Interviewer: The target is a DUF305 domain-containing protein from Sphingomonadaceae.

Target sequence: MGGMGGGMQGMGQMPMMEPTAANPFPHVEMKMHMAMMHAIGADATETYVRKMIEHHRGAVEMSRLVLAGKPEGAVSRMATQSITDQNREIDALQAWLRQNGKTAQ

Starting antibody Fv, VH and VL: VH: QVQLVQSGAEVKKPGASVKVSCKASGYTFNYYFINWVRQATGQGLEWMGWIYPFQGYDGYAQKFQGRVTMTRNTSISTAYMELSSLRSEDTAVYYCARERSPAAEGDFAYWGQGTTVTVSS VL: QSVLTQPPSVSAAPGQKVTISCSGSSSNIGINWVSWYQQLPGTAPKLLIYDNSKRPSGIPDRFSGSKSGTSATLGITGLQTGDEADYYCGTELGSGNFGVVFGGGTKLTVL

The predicted pose of the binder on its target:
């Protein structure tokens, strides 16, 4: 919610801003995009690292949402593996920041 | 301001059931997981499960599977935890807790005040 | 027994620094993010640290967190008598099975 000087929750956003049974993801998507936009470092390399951390957090969050509905078969396995793999990549990206004297993302 | 207000203390006999309520305010109830955590006197925190109010999905700790049911009533922004076949070791303070964000991250930013459940013969 | 191991107690004088450890495994802390909770006597827990090292709004920067491998550490500097509390680490269990596990708790005494 941006600055509240202008009444934001009633702004008539598109239907995809509200979760539905078919699309539970809008809030996670918006959070990820905002976080990625603000993830900026001192150069392109650091900026890439910071943005990829936020991208991966969003992917993990979407995977957790779909798993809450207990999907069957291949999607359940893919979402589970994605959480594991992407959390490991986040840790590696954070380690790069630390090893290069940068604040964590 | 986010608040979680729980129902009052309960005294139960072994074999009975208890249902604790958790009324939420100050945010959009449907889109945040509510978790239930208990704490016996002088003991640590024990996670019991969650309810996702938007769709009514739930997930329970293995220890409680078959004895616990977590539900909600979205029209009054209230989550419920019911524990059946009570034993003396179920004597504890029961908390509801809301996750920090709508993404089920497993970090509990807001907590109810706790509900003491005493199981005694 | 708790799957996350914390020392049962720590103590230090006002103004000093203390650290509290949380040891887990490759299936919890090793692949998941760590949170820390402060529980003052007679109150509900309060989130102190999330995502290994981030502070919620209102938590002073004398509280810090870190994660290395399968272990996490809470640091508290400038100890105050009001910091006397129980402290718990928490993290998700495994991958894809939503569940939270807490450490056994550490009682901090400020003396």
């Amino acid at each position: 919610m941006g600055g509240m000087g202008g009444g934001m929750q009633g702004m008539g956003q598109m239907p995809m801003m509200e979760p539905t049974a078919a699309n539970p993801f809008p809030h996670v998507e918006m959070k990820m995009h905002m976080a990625m936009m603000h993830a900026i470092g001192a150069d392109a390399t650091e900026t890439y690292v910071r943005k990829m951390i936020e991208h991966h957090r969003g992917a993990v969050e979407m995977s957790r949402l779909v798993l809450a509905g207990k999907p069957e078969g291949a999607v359940s396995r893919m979402a589970t593996q994605s959480i594991t793999d992407q959390n490991r990549e986040i840790d590696a990206l954070q380690a790069w920041l630390r090893q290069n004297g940068k604040t964590a993302q | 301001q986010v608040q979680l207000v729980q129902s009052g203390a309960e005294v139960k006999k072994p074999g009975a059931s208890v249902k604790v309520s958790c009324k939420a305010s100050g945010y959009t109830f449907n889109y945040y997981f509510i978790n239930w955590v208990r704490q016996a006197t002088g003991q640590g925190l024990e996670w019991m499960g969650w309810i996702y109010p938007f769709q009514g999905y739930d997930g329970y700790a293995q220890k409680f599977q078959g004895r616990v049911t977590m539900t909600r009533n979205t029209s009054i922004s209230t989550a419920y935890m019911e524990l059946s076949s009570l034993r003396s070791e179920d004597t504890a303070v029961y908390y509801c807790a809301r996750e920090r964000s709508p993404a089920a991250e497993g970090d509990f930013a807001y907590w109810g005040q706790g509900t003491t459940v005493t199981v005694s013969s | 027994q708790s799957v996350l191991t914390q020392p049962p107690s720590v103590s230090a004088a006002p103004g000093q620094k203390v650290t509290i450890s949380c040891s887990g495994s490759s299936s919890n802390i090793g692949i998941n993010w760590v949170s820390w909770y402060q529980q003052l006597p007679g109150t509900a827990p309060k989130l102190l640290i999330y995502d290994n090292s981030k502070r919620p709004s209102g938590i002073p920067d004398r509280f810090s967190g870190s994660k290395s491998g399968t272990s996490a550490t809470l640091g508290i500097t400038g100890l105050q008598t009001g910091d006397e509390a129980d402290y718990y680490c928490g993290t998700e269990l495994g991958s894809g099975n939503f569940g939270v596990v807490f450490g056994g708790g550490t009682k901090l005494t400020v003396l």

All structures and binding effects here come from computation rather than measurement.

Numbering sequentially along each chain, the first design carries VL Phe98→Leu in CDR-L3. How does it fare?

Designer: It comes out ahead in the prediction and becomes the running best. Phenylalanine rests against target Arg64, Leu67 and Ala68, while leucine keeps Arg64 and Ala68. A smaller, more flexible hydrophobic side chain may fit this helical surface more comfortably.

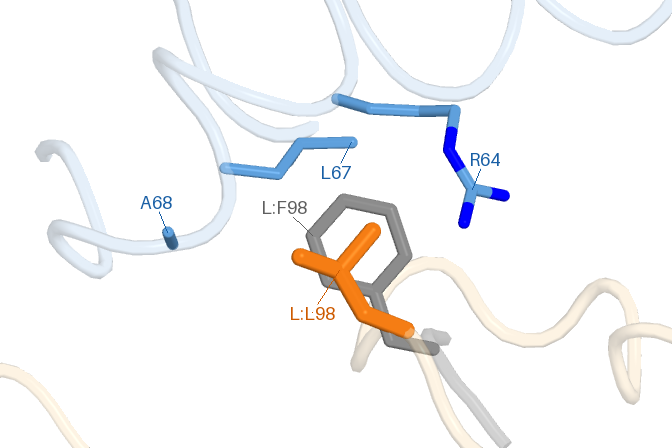
VL Phe98→Leu, with the old side chain in gray, the new one in orange, and target Arg64, Leu67 and Ala68 in blue. The close-ups each come from a single predicted structure, whose polar contacts are dashed; the description keeps to bonds found in a majority of the models.

Interviewer: Building on that, what about VL Gly96→His in the same loop?

Designer: It is predicted to be harmful, so glycine stays. Glycine only grazes target Leu67 and Thr80, and histidine grazes just Leu67. The ring adds no real contact, and the loop may need glycine's backbone freedom.

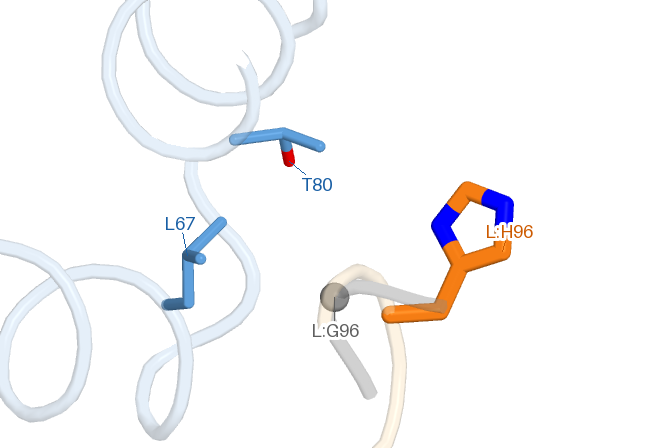
VL Gly96→His beside target Leu67 and Thr80.

Interviewer: And VH Tyr32→Met in CDR-H1?

Designer: That is predicted to be harmless, but brings no gain and is not kept. Neither side chain has a lasting contact with the target, which probably explains the tolerance. Elsewhere, VL Leu98 picks up target Leu67.

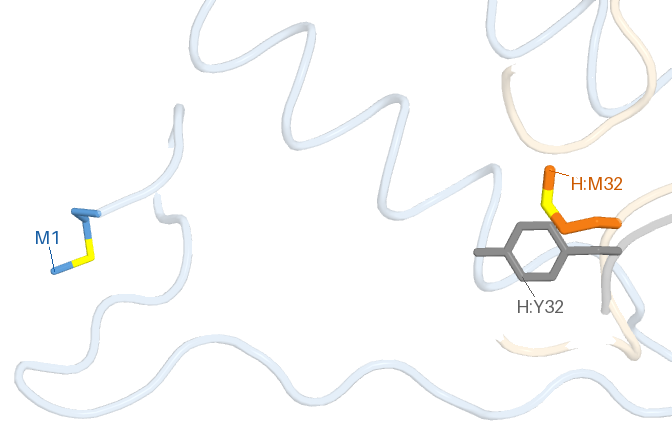
VH Tyr32→Met with target Met1.

Interviewer: What happens with VL Lys54→Asn in CDR-L2?

Designer: The design comes out level in the prediction, and lysine stays. Lysine sits near target Arg57, positive beside positive, while neutral asparagine hardly reaches it. The apparent repulsion seems to cost little.

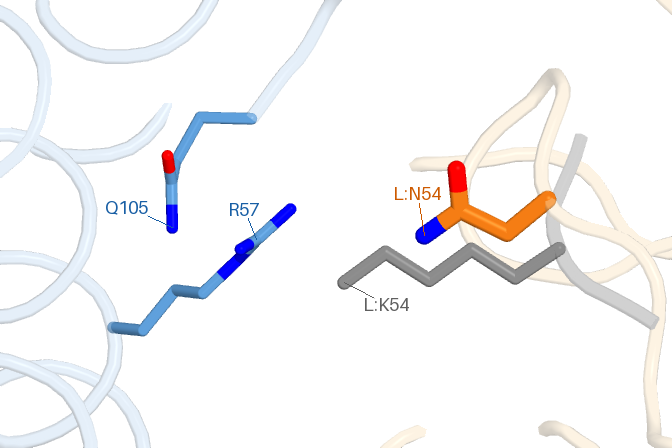
VL Lys54→Asn near target Arg57 and Gln105.

Interviewer: How about VL Trp33→Gln in CDR-L1?

Designer: This mutation is predicted to be helpful and joins the running best. Tryptophan lies against target Arg57 and Ile90. Glutamine gives that up for a hydrogen bond to target Asn87, and neighbouring VL Asn32 gains one to target Arg64. This largely polar patch seems to suit an amide, which can both donate and accept hydrogen bonds, better than a bulky ring.

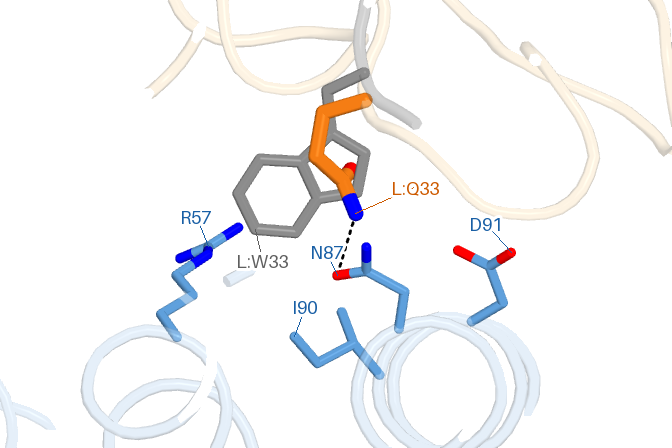
VL Trp33→Gln among target Arg57, Asn87, Ile90 and Asp91.

Interviewer: With that glutamine in place, what does VL Lys54→Asp do?

Designer: It comes out behind in the prediction and is dropped. Aspartate replaces the like-charge pairing with a salt bridge to target Arg57, which looks favorable, so the contacts do not explain the result. As with asparagine, removing the positive charge brings no predicted benefit.

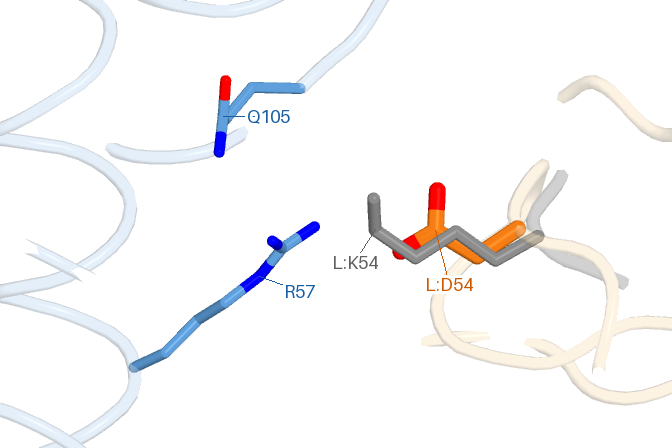
VL Lys54→Asp near target Arg57 and Gln105.

Interviewer: What about VH Tyr57→Phe in CDR-H2?

Designer: The prediction is about even, so tyrosine remains. Both rings cover target Ala68 and Gly69 at the end of a helix, suggesting that the hydroxyl contributes little. VL Lys54 also gains contact with target Gln105.

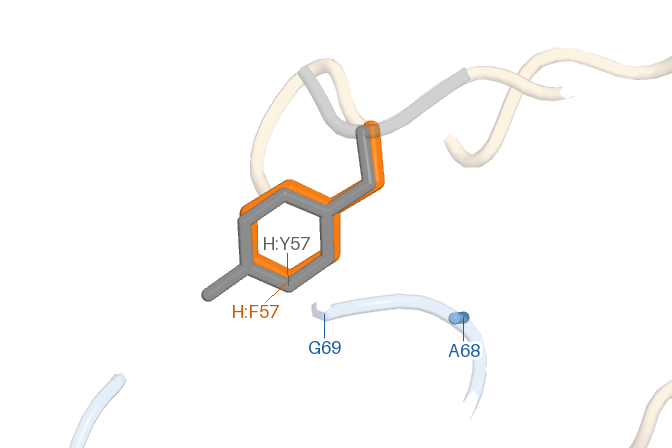
VH Tyr57→Phe beside target Ala68 and Gly69.

Interviewer: How does VH Tyr31→Asn in CDR-H1 compare?

Designer: It comes out far behind in the prediction and is discarded. Tyrosine nestles against target Pro19 and His27, whereas the shorter asparagine merely brushes them. VL Ile31 also loses its contact with target Arg88. Aromatic rings pair well with proline and histidine rings, and losing that surface is a likely cause.

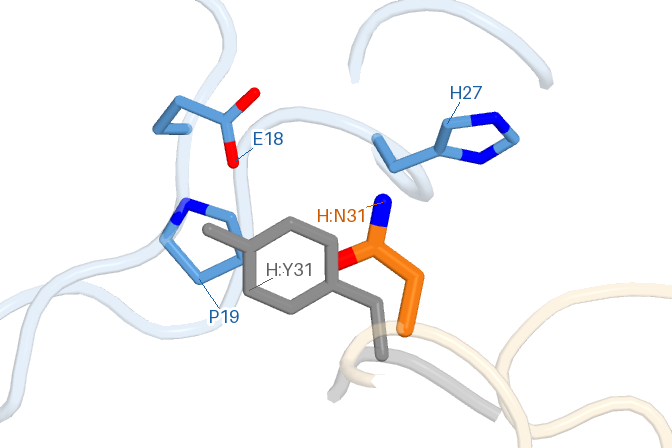
VH Tyr31→Asn with target Glu18, Pro19 and His27.

Interviewer: And VL Asn52→Glu in CDR-L2?

Designer: That mutation is predicted to be harmful, so asparagine stays. Asparagine only skims target Asp91, but glutamate puts a negative charge beside that acid, and repulsion plausibly follows. The hydrogen bond from VL Asn32 to target Arg64 disappears too.

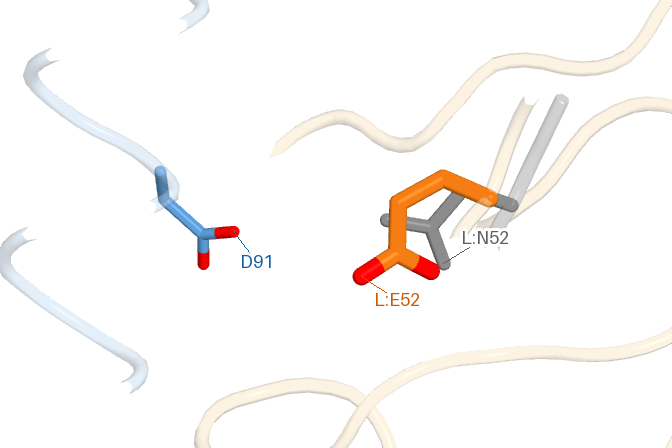
VL Asn52→Glu next to target Asp91.

Interviewer: What comes of VL Glu92→Asp in CDR-L3?

Designer: It is predicted to be harmless, leaving the running best unchanged. Either acid sits against target Arg64 and forms a salt bridge with it, so the site appears to tolerate a shorter side chain of the same charge.

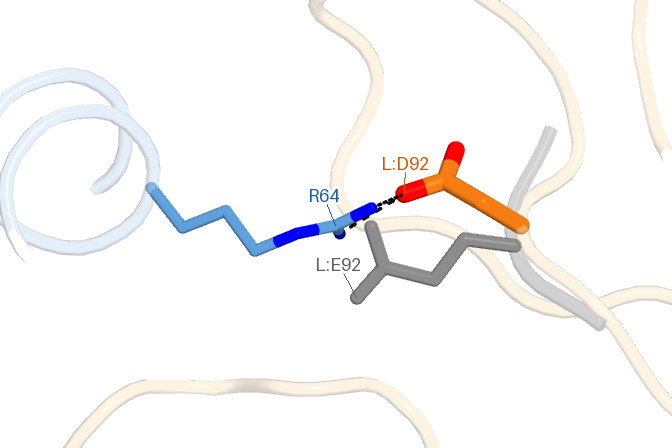
VL Glu92→Asp beside target Arg64.

Interviewer: In CDR-H3, how does VH Arg100→Pro fare?

Designer: It roughly ties in the prediction and is not carried forward. Arginine lies near the similarly charged target Lys31, while proline makes no stable target contact. Elsewhere, VL Asp51 settles against target Arg57. Again, relieving a positive pairing is not enough for a predicted gain.

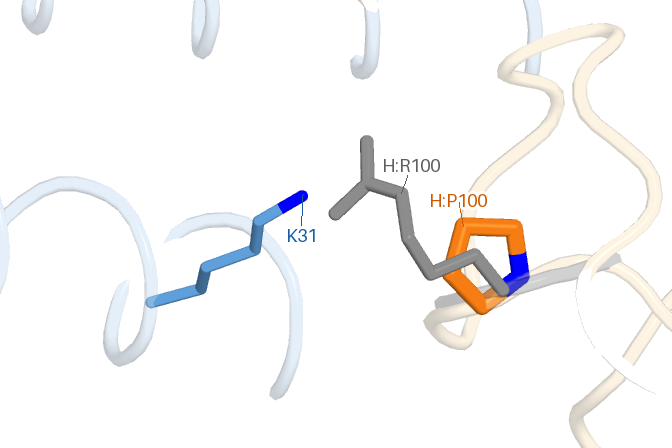
VH Arg100→Pro with target Lys31.

Interviewer: What about VL Leu98→Trp?

Designer: It is predicted to be very harmful, and leucine stays. Leucine touches target Arg64 and Ala68, but tryptophan retains only Arg64. Hydrogen bonding to that arginine shifts as well: VH Glu105 gains a backbone bond and VL Asn32 loses its bond. With leucine also ahead of phenylalanine, I infer that large aromatics fit poorly here.

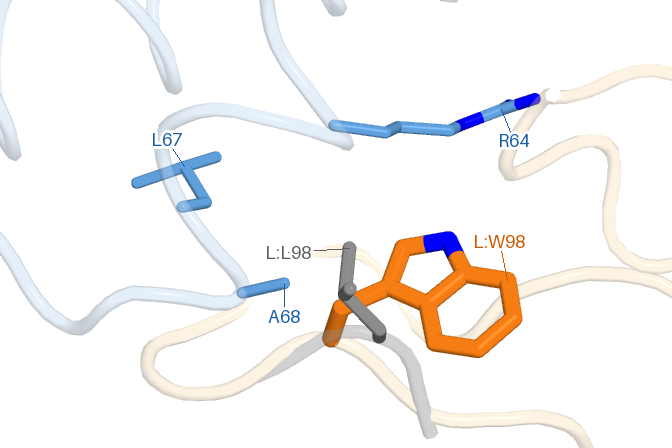
VL Leu98→Trp with target Arg64, Leu67 and Ala68.

Interviewer: And VH Ala103→Asn in CDR-H3?

Designer: This design comes out behind in the prediction, so alanine is retained. Alanine leans on target Glu61. Asparagine keeps that contact, adds a hydrogen bond to it and reaches target Val28, while VL Ile31 loses target Arg88. The local contacts do not explain the decline, though extra bulk might shift how the antibody sits.

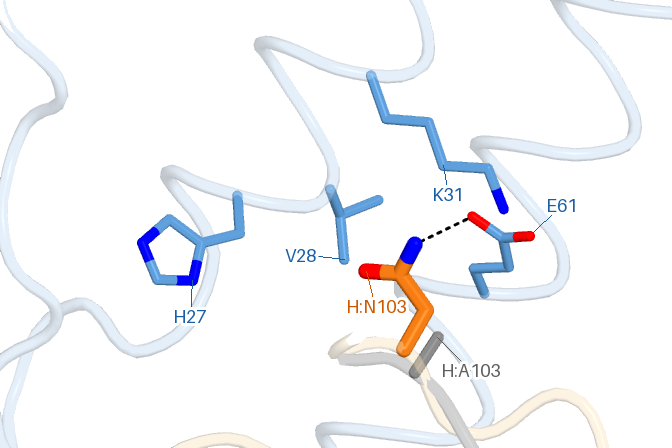
VH Ala103→Asn among target His27, Val28, Lys31 and Glu61.

Interviewer: What does VH Tyr31→Met do?

Designer: The prediction puts it far behind, and tyrosine stays. Methionine still meets target Pro19 and His27, and VL Lys54 gains target Gln105, so the contacts alone do not account for the drop. Perhaps a flexible chain cannot replace a flat, rigid ring, even when it touches the same residues.

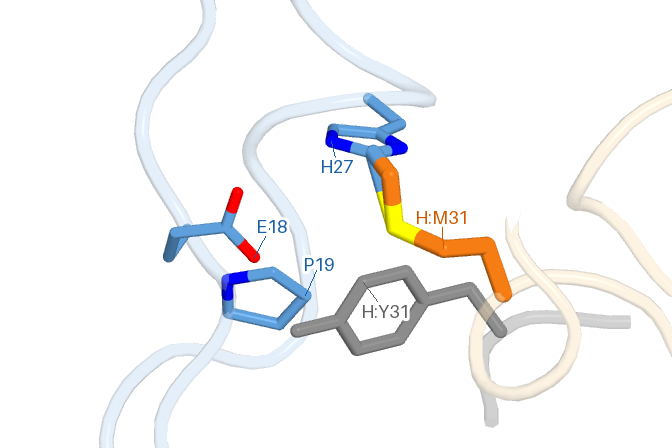
VH Tyr31→Met with target Glu18, Pro19 and His27.

Interviewer: How about VH Glu105→Leu in CDR-H3?

Designer: It comes out ahead in the prediction, giving a new running best. Glutamate forms a salt bridge with target Lys31 but also presses against the negative target Glu61. Leucine leaves both and lies along target Arg64.

The surroundings rearrange too. VH Ala103 gains a backbone hydrogen bond to target Arg64 and contact with target Leu65, VL Leu98 reaches target Leu67, and VH Arg100 is no longer close to target Lys31. Meanwhile, target Arg64 loses its hydrogen bond from VL Asn32 and its close packing with VL Glu92. Removing the acid repulsion and reseating the loop may outweigh those losses and the missing salt bridge.

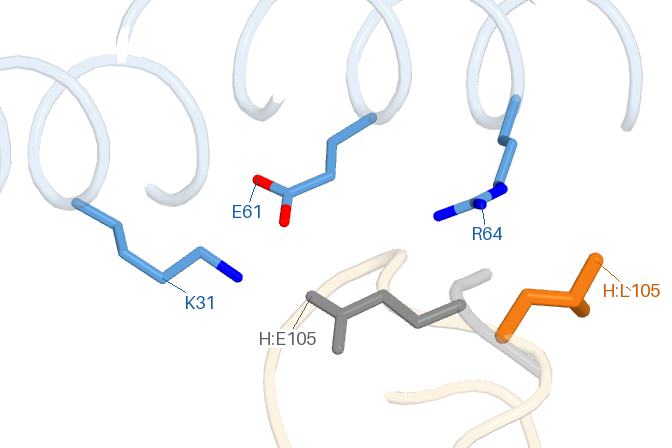
VH Glu105→Leu among target Lys31, Glu61 and Arg64.

Interviewer: On that background, what about VL Gly30→Tyr in CDR-L1?

Designer: It is predicted to be helpful and is carried forward. Glycine scarcely reaches target Asp91. Tyrosine lies against target Arg88 and hydrogen-bonds to it through both backbone and side chain. A polar aromatic is a good partner for arginine, which probably explains the gain.

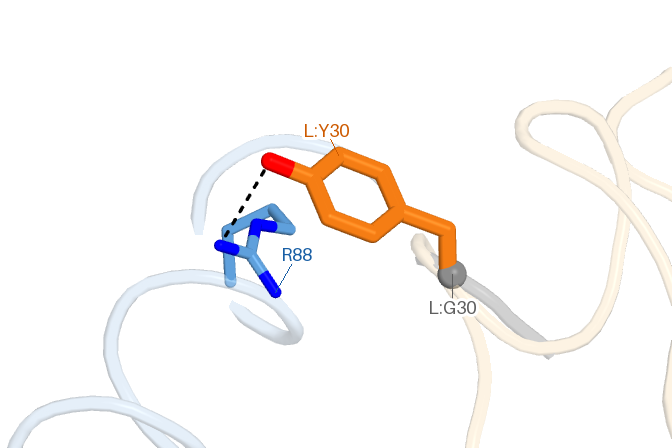
VL Gly30→Tyr beside target Arg88.

Interviewer: How does VH Tyr31→Arg turn out?

Designer: It comes out behind in the prediction and is not kept. In the running best, tyrosine hydrogen-bonds to target Glu18 and rests on target Pro19 and His27. Arginine holds only His27, by packing and a hydrogen bond, and VL Gln33 loses a hydrogen bond to target Asp91. Together with asparagine and methionine, this suggests that the site prefers tyrosine's ring.

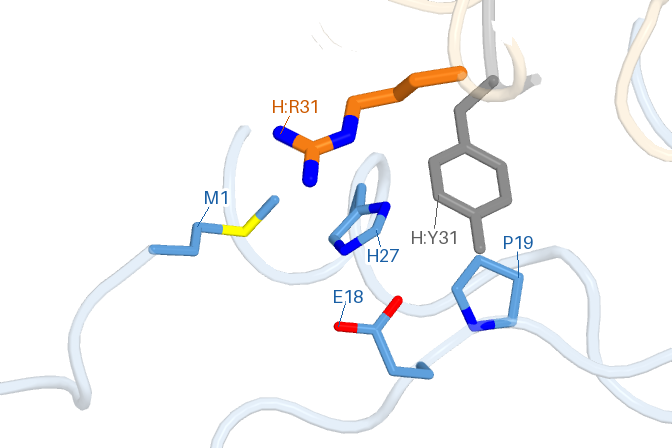
VH Tyr31→Arg with target Met1, Glu18, Pro19 and His27.

Interviewer: And VL Asp51→Arg in CDR-L2?

Designer: That is predicted to be harmful, so aspartate stays. Its salt bridge to target Arg57 gives way to contact between positive side chains, the likely cause. VL Gln33 also loses its hydrogen bond to target Asn87. VH Pro102 gains contact with target Lys31 and VL Lys54 is no longer near target Arg57, but these changes apparently do not compensate.

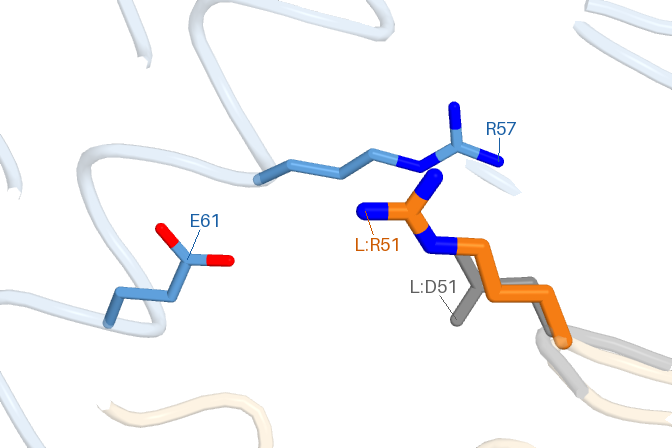
VL Asp51→Arg near target Arg57 and Glu61.

Interviewer: Which design is best overall?

Designer: The one combining VL Gly30→Tyr, VL Trp33→Gln, VL Phe98→Leu and VH Glu105→Leu. It comes out far ahead of the start in the prediction, with a confidently modelled interface.

Its sequence: VH: QVQLVQSGAEVKKPGASVKVSCKASGYTFNYYFINWVRQATGQGLEWMGWIYPFQGYDGYAQKFQGRVTMTRNTSISTAYMELSSLRSEDTAVYYCARERSPAALGDFAYWGQGTTVTVSS VL: QSVLTQPPSVSAAPGQKVTISCSGSSSNIYINQVSWYQQLPGTAPKLLIYDNSKRPSGIPDRFSGSKSGTSATLGITGLQTGDEADYYCGTELGSGNLGVVFGGGTKLTVL

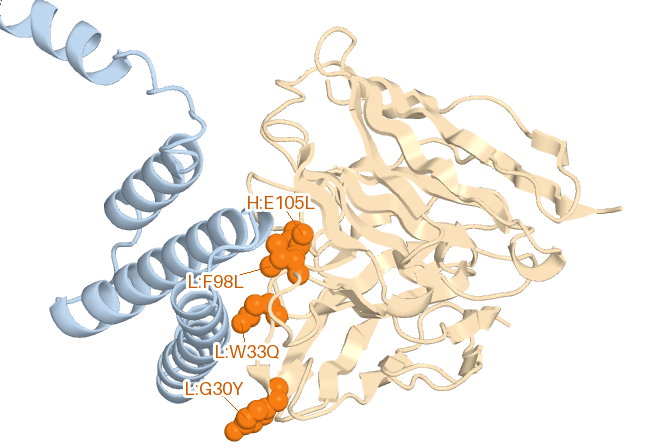
The whole final complex, with the target in pale blue, the binder in pale orange and side chains that differ from the start as orange spheres.

Interviewer: So what does this target want from a binder?

Designer: The predictions favor tyrosine at VH 31 against target Pro19 and His27, and leucines at VL 98 and VH 105 around target Arg64. On the helix bearing target Asn87, Arg88 and Asp91, they favor hydrogen-bonding partners: tyrosine at VL 30 and glutamine at VL 33. Aspartate suits VL 51 opposite target Arg57, and either acid serves at VL 92.

The modelled interface also uses VH Phe33, Trp50, Tyr52 and Tyr57 over the patch of target Leu65, Ala68 and Gly69, with salt bridges from VH Asp58 to target Lys70 and from VL Lys67 to target Asp91. Of these, only VH 57 is varied, and phenylalanine does about as well there.

The predictions disfavor large aromatics at VL 98, added bulk at VL 96 or VH 103, acids at VL 52 or 54, and a positive charge at VL 51. They also caution against judging a salt bridge alone, since a design can gain one and fall behind, or give one up and move ahead.